# A nanobody against Serratia YmgB/AriR

## The starting design

The starting design is a 121-residue nanobody (VHH) with no well-defined placement on its target, a 76-residue sequence from a Serratia biofilm development regulator of the YmgB/AriR family. All structures here are computed, and every verdict on binding comes from a prediction of the interface, not from an experiment.

Target sequence: MNKRENIAIEISNYFSDTGITLKNEFELLGLIVAEMSQQDSPLSKKAIILKIYKRLEAEKKEELLFQYRKLLAFFL

Starting nanobody: QVQLVESGGGLVQAGGSLRLSCTASGYTFGIQSMAWYRQAPGKERELVAAIERNGRTSYADSVKGRFTISRDNTKNTVSLQMDSLKPEDTAVYYCNADKVDRSAGSVEVFWGQGTQVTVSS

Here is the predicted structure of the unmutated complex.
Amino acid sequence: MNKRENIAIEISNYFSDTGITLKNEFELLGLIVAEMSQQDSPLSKKAIILKIYKRLEAEKKEELLFQYRKLLAFFL
Amino acid sequence: QVQLVESGGGLVQAGGSLRLSCTASGYTFGIQSMAWYRQAPGKERELVAAIERNGRTSYADSVKGRFTISRDNTKNTVSLQMDSLKPEDTAVYYCNADKVDRSAGSVEVFWGQGTQVTVSS
Repeated sequence: MNKRENIAIEISNYFSDTGITLKNEFELLGLIVAEMSQQDSPLSKKAIILKIYKRLEAEKKEELLFQYRKLLAFFL
Repeated sequence: QVQLVESGGGLVQAGGSLRLSCTASGYTFGIQSMAWYRQAPGKERELVAAIERNGRTSYADSVKGRFTISRDNTKNTVSLQMDSLKPEDTAVYYCNADKVDRSAGSVEVFWGQGTQVTVSS
């Protein structure tokens, strides 16, 4: 598995340990965090929210747009 | 600040239609997306439909093909056309708008007061 997939799995395990049910939107969160780590970007709530909006602007698949919106609702 | 005012809710029989409307007023510059959420008694609030500034839309699976979200940027209005209504659509519907300032790294979220939709069998 690549480094990005390993980080996503670690985040998934964290939410499972806290009793939060993992859904597709949290898998997207894992990918965003992995991208930020590879870019040496600061990990903050604000930075994550802005990355979600950037991905929304580029995303063409309705299902992913919907999942990004669900993820934003979690942070907002 | 931004105020969101909803209208169009009410009582309708199953199979009927309603059109919800929400107008944003105040400092509306920077609104990127607008959405409709709903909350039925005893349930968590759920996203129903969203429309981005560029016109792209997304829908919950439970409403696809029956609900249509649309946006009039000149009036800062978002609408939800709800057709083929089912008793399961009964909920308070909330208008939502997000303002994004990418330079400042901030997001502001605004909610309407909600409008009741009741679908009788």

Numbering runs sequentially along each chain and follows no antibody scheme. All mutations are in the binder. Each trial is made from and compared with the baseline, the best design so far.

## CDR2 and the flanking loops

Trial 1 combines A50->L and R56->G in CDR2 and is predicted to impair binding. One site gains bulk while the other loses a long, charged side chain. Neither design settles into a reliable pose, so contacts cannot explain the result.

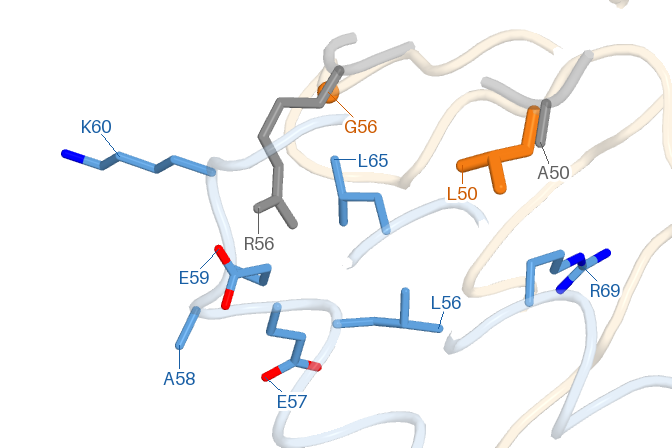
R56->G and A50->L near target L56, E59, L65 and R69, with old side chains gray, new ones orange and target residues blue. The close-ups each come from a single predicted structure, whose polar contacts are dashed; the discussion ignores those that don't recur across predictions.

Trial 2 pairs S58->N in CDR2 with V109->I in CDR3. Predicted binding suffers. Both side chains grow a little while keeping their character, and the placement stays uncertain.

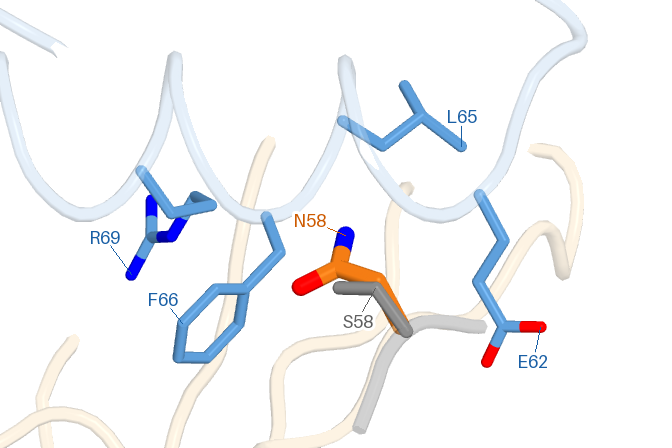
S58->N with target E62, L65, F66 and R69.

In trial 3, S33->E in CDR1 and R56->K in CDR2 are predicted to impair binding. The first adds a negative charge and the second preserves a positive one, but neither has a dependable partner on the target.

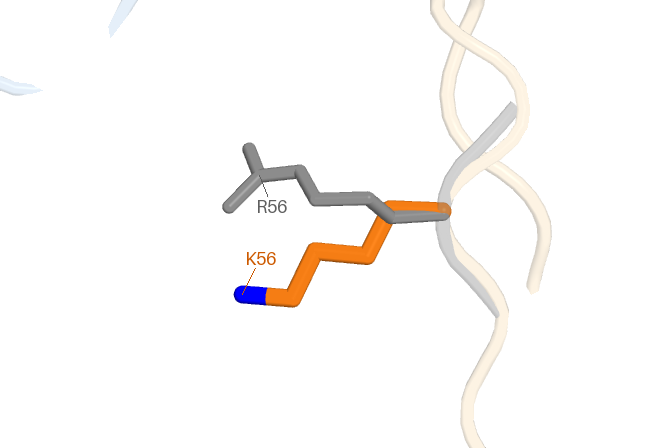
R56->K, with the old binder overlaid on the new pose and no target residue near enough to draw.

Trial 4 makes S33->R and, in CDR3, G105->A, with weaker predicted binding. Both signs of charge have now failed to help at binder position 33, although each came with another mutation and neither with a trustworthy pose.

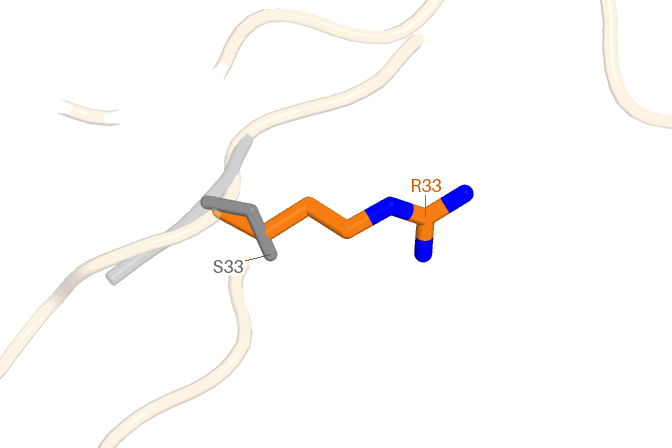
S33->R, with the old binder overlaid on the new pose and no target residue within drawing range.

Trial 5 brings S58->F and Y59->F in CDR2 together with D101->T in CDR3, a set predicted to impair binding. The loops become more hydrophobic, yet still find no definite site.

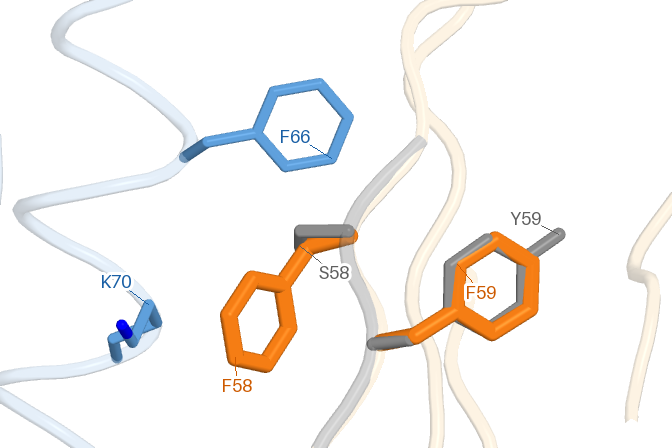
S58->F and Y59->F beside target F66 and K70, with the old binder overlaid on the new pose.

## CDR3 and its neighbours

For trial 6, S33->I in CDR1 and A104->L in CDR3, the prediction is poorer binding. Here too, extra hydrophobic surface leaves the pose unresolved.

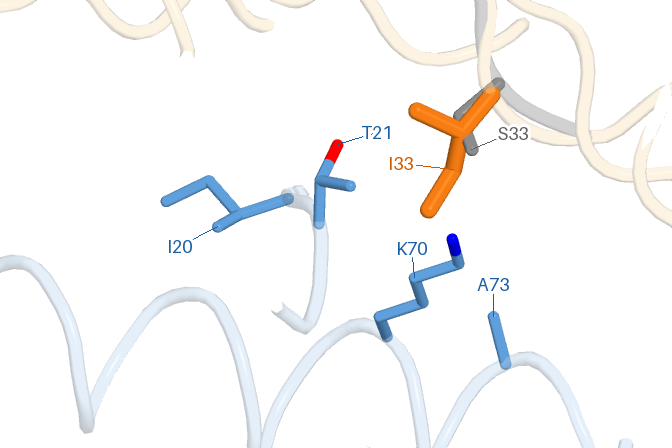
S33->I near target I20, T21, K70 and A73, with the old binder overlaid on the new pose.

Trial 7 makes T57->S in CDR2 and R102->K in CDR3, and predicted binding is essentially unchanged. These conservative swaps keep a hydroxyl and a positive charge. The placement remains uncertain, and the starting design is still the baseline.

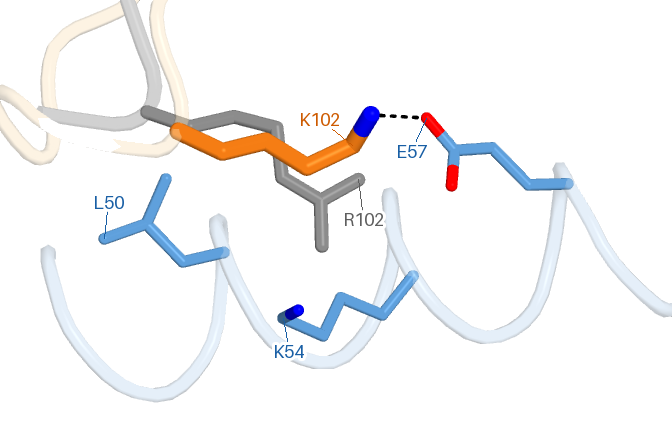
R102->K with target L50, K54 and E57.

Trial 8 combines E52->D in CDR2 with D101->P and G105->W in CDR3 and is predicted to impair binding. Adding proline and removing glycine both restrict a loop's backbone, but without a credible pose we cannot tell whether that is the cause.

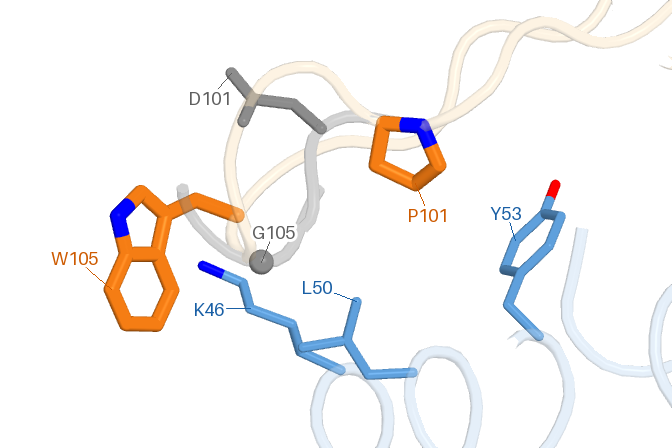
G105->W and D101->P near target K46, L50 and Y53.

Trial 9 makes S33->A, Y59->Q and R102->Y, one in each CDR. Together they are predicted to improve binding greatly, and a defined pose appears. Binder Y102 lies against target Y53, K54 and E57 and hydrogen-bonds to E57. Binder A33 only grazes target R69, and binder Q59 just brushes target F66.

Tyrosine plausibly suits this helical surface because its ring can rest on aromatic and aliphatic groups while its hydroxyl serves a polar partner. It has the richest contacts of the three, though the trial does not isolate its contribution. All three mutations enter the baseline.

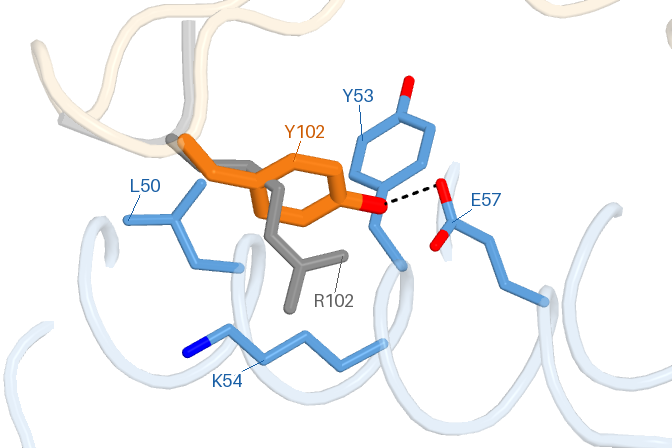
R102->Y with target L50, Y53, K54 and E57.

## The face around target Y53 and F66

In trial 10, S58->D, Q59->Y and D98->E are predicted to impair binding severely. In the baseline, binder S58 rests on target L65 and F66. Binder D98, in CDR3, packs against and hydrogen-bonds to target Y53 and forms a salt bridge with target R69.

The variant has no reliable pose. Aspartate may be unwelcome on a hydrophobic patch, the longer glutamate may misplace the charge at position 98, or restoring tyrosine at 59 may undo part of the earlier gain. The baseline stands.

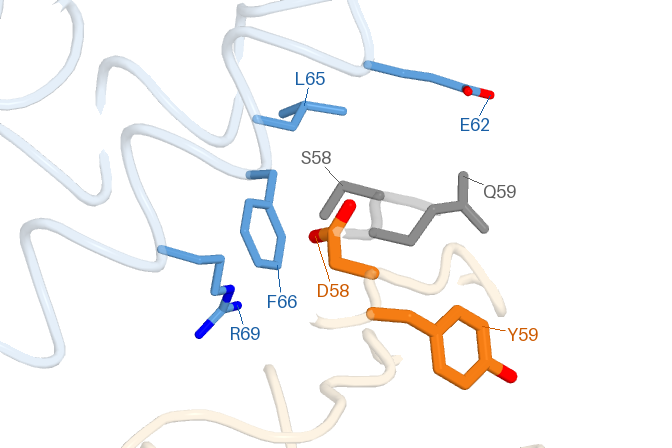
S58->D and Q59->Y with target E62, L65, F66 and R69.

Trial 11, S58->A with Y102->L, gives weaker predicted binding. Binder A58 still contacts target L65 and F66, but binder L102 retains only target K54, losing Y53 and E57 along with the hydrogen bond. Elsewhere, binder Q32 loses its own hydrogen bond to target E57, and binder E52 gains contact with target L65 as binder R56 loses it.

The losses suggest that position 102 needs tyrosine's ring and hydroxyl, though the alanine may share the blame. Neither mutation is kept.

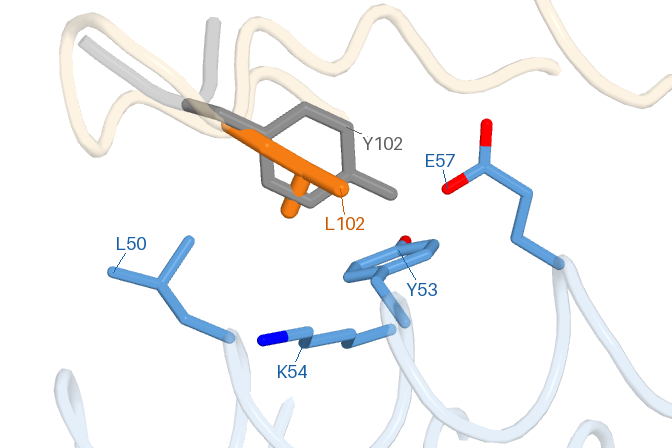
Y102->L with target L50, Y53, K54 and E57.

## The edges of the interface

Trial 12 changes CDR3 with G105->E and V109->L and is predicted to improve binding. Where glycine hardly reached target K46 and L50, binder E105 now lies against both. Binder L109 keeps valine's contact with target L76, and binder Y102 gains contact with target L50.

Glutamate offers methylene groups for packing and a charge complementary to lysine, although no salt bridge is modelled. Fuller coverage of target L50 is a reasonable explanation, but the leucine may also contribute. Both mutations join the baseline.

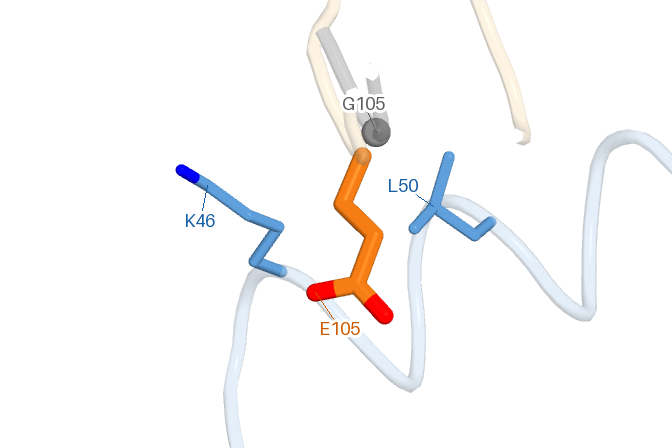
G105->E with target K46 and L50.

Trial 13 pairs Q32->Y in CDR1 with R53->S in CDR2, and predicted binding improves. Binder Q32 packed against target Y53 and hydrogen-bonded to target E57, whereas the tyrosine holds no consistent contact. Binder position 53 has no stable partner before or after. Framework residue L47 of the binder gains contact with target K70, while binder E52 loses target L56.

These contacts do not explain the gain, which may be indirect. Both mutations are carried forward.

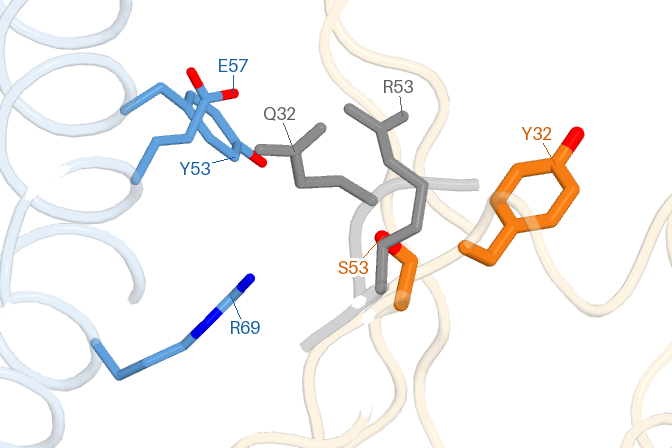
Q32->Y and R53->S with target Y53, E57 and R69.

## Binder position 58 and the surrounding contacts

Trial 14 makes S58->V and, in CDR3, V100->W. The prediction is a steep loss of binding. Binder S58 sat on target L65 and F66, and binder V100 on target Y53, but the variant has no dependable pose. Tryptophan may be too large beside target Y53, or branched valine may fit poorly at position 58. The baseline is retained.

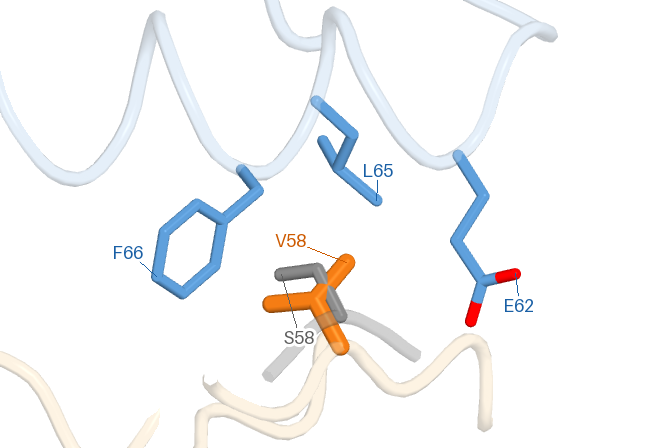
S58->V with target E62, L65 and F66.

In trial 15, S58->R and L109->S are predicted to impair binding sharply, and the pose becomes uncertain. Arginine brings a long, charged chain to the patch at target L65 and F66, while serine removes the hydrophobic side chain that met target L76. Either could be responsible, and neither is kept.

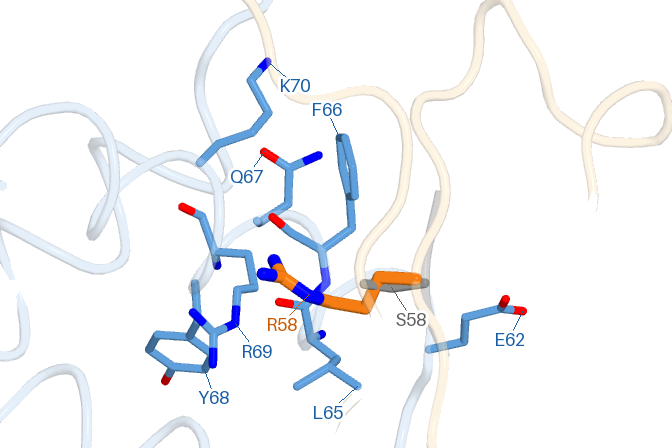
S58->R near target E62, L65, F66 and R69, with the variant overlaid on the earlier design's pose.

Trial 16, R56->T with S58->Y, is predicted to impair binding. Binder R56 hydrogen-bonded to the backbone of target L56 and E59, whereas the shorter threonine only skims target L65. Binder Y58 extends serine's contacts to target E62 and R69, and binder K64 gains a salt bridge with target E62. However, binder Q59 loses its hydrogen bond to target E62, and binder A50 loses contact with target R69.

The broader packing apparently does not repay the lost contacts. The pose survives a large ring at position 58, so bulk there is unlikely to be the sole reason other variants lost theirs. The baseline is unchanged.

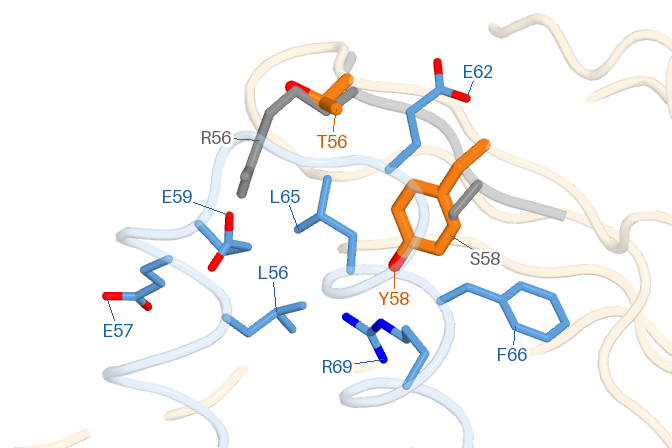
S58->Y and R56->T with target L56, E57, E59, E62, L65, F66 and R69.

## What this target wants

The best design comes from trial 13 and carries Q32->Y, S33->A, R53->S, Y59->Q, R102->Y, G105->E and V109->L. It is predicted to bind far better than the start, with moderate confidence in the modelled interface.

Final nanobody: QVQLVESGGGLVQAGGSLRLSCTASGYTFGIYAMAWYRQAPGKERELVAAIESNGRTSQADSVKGRFTISRDNTKNTVSLQMDSLKPEDTAVYYCNADKVDYSAESVELFWGQGTQVTVSS

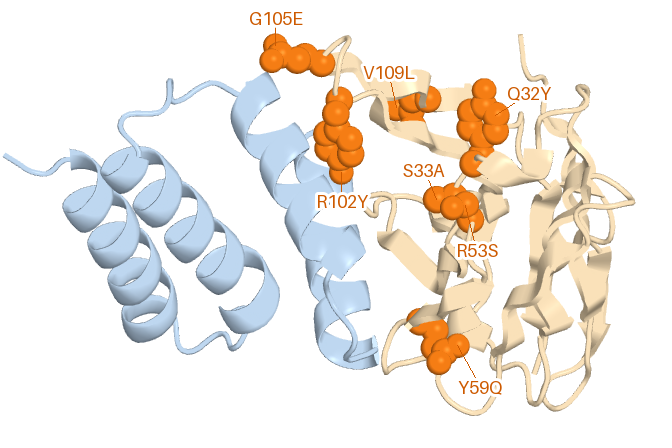
The final complex, with the target pale blue, the binder pale orange and side chains that differ from the start as orange spheres.

The predictions favor covering a mostly helical surface with packing contacts and well-placed polar groups. In CDR3, that means tyrosine at 102 across target L50, Y53, K54 and E57, and aspartate at 98 linking target Y53 and R69. Glutamate at 105 covers target K46 and L50. Modest hydrophobic side chains complete this side, with binder V100 and V107 on target Y53, and binder V107 and L109 on target L76.

In CDR2, the favored design has arginine at 56 to reach the target backbone, serine at 58 over target L65 and F66, and glutamine at 59 to hydrogen-bond with target E62. Binder E52 forms a salt bridge with target R69, against which binder A50 also packs. The framework adds binder Y37 on target A73, binder L47 on target F66, R69 and K70, and binder A60 on target F66.

The predictions argue against replacing binder S58 or R56, since every variant that did so fared worse. They also disfavor charged or bulky residues at binder position 33, leucine at 102, glutamate at 98, tryptophan at 100 and serine at 109. Each of these came with other mutations, so they are cautions drawn from combinations, and none is established on its own.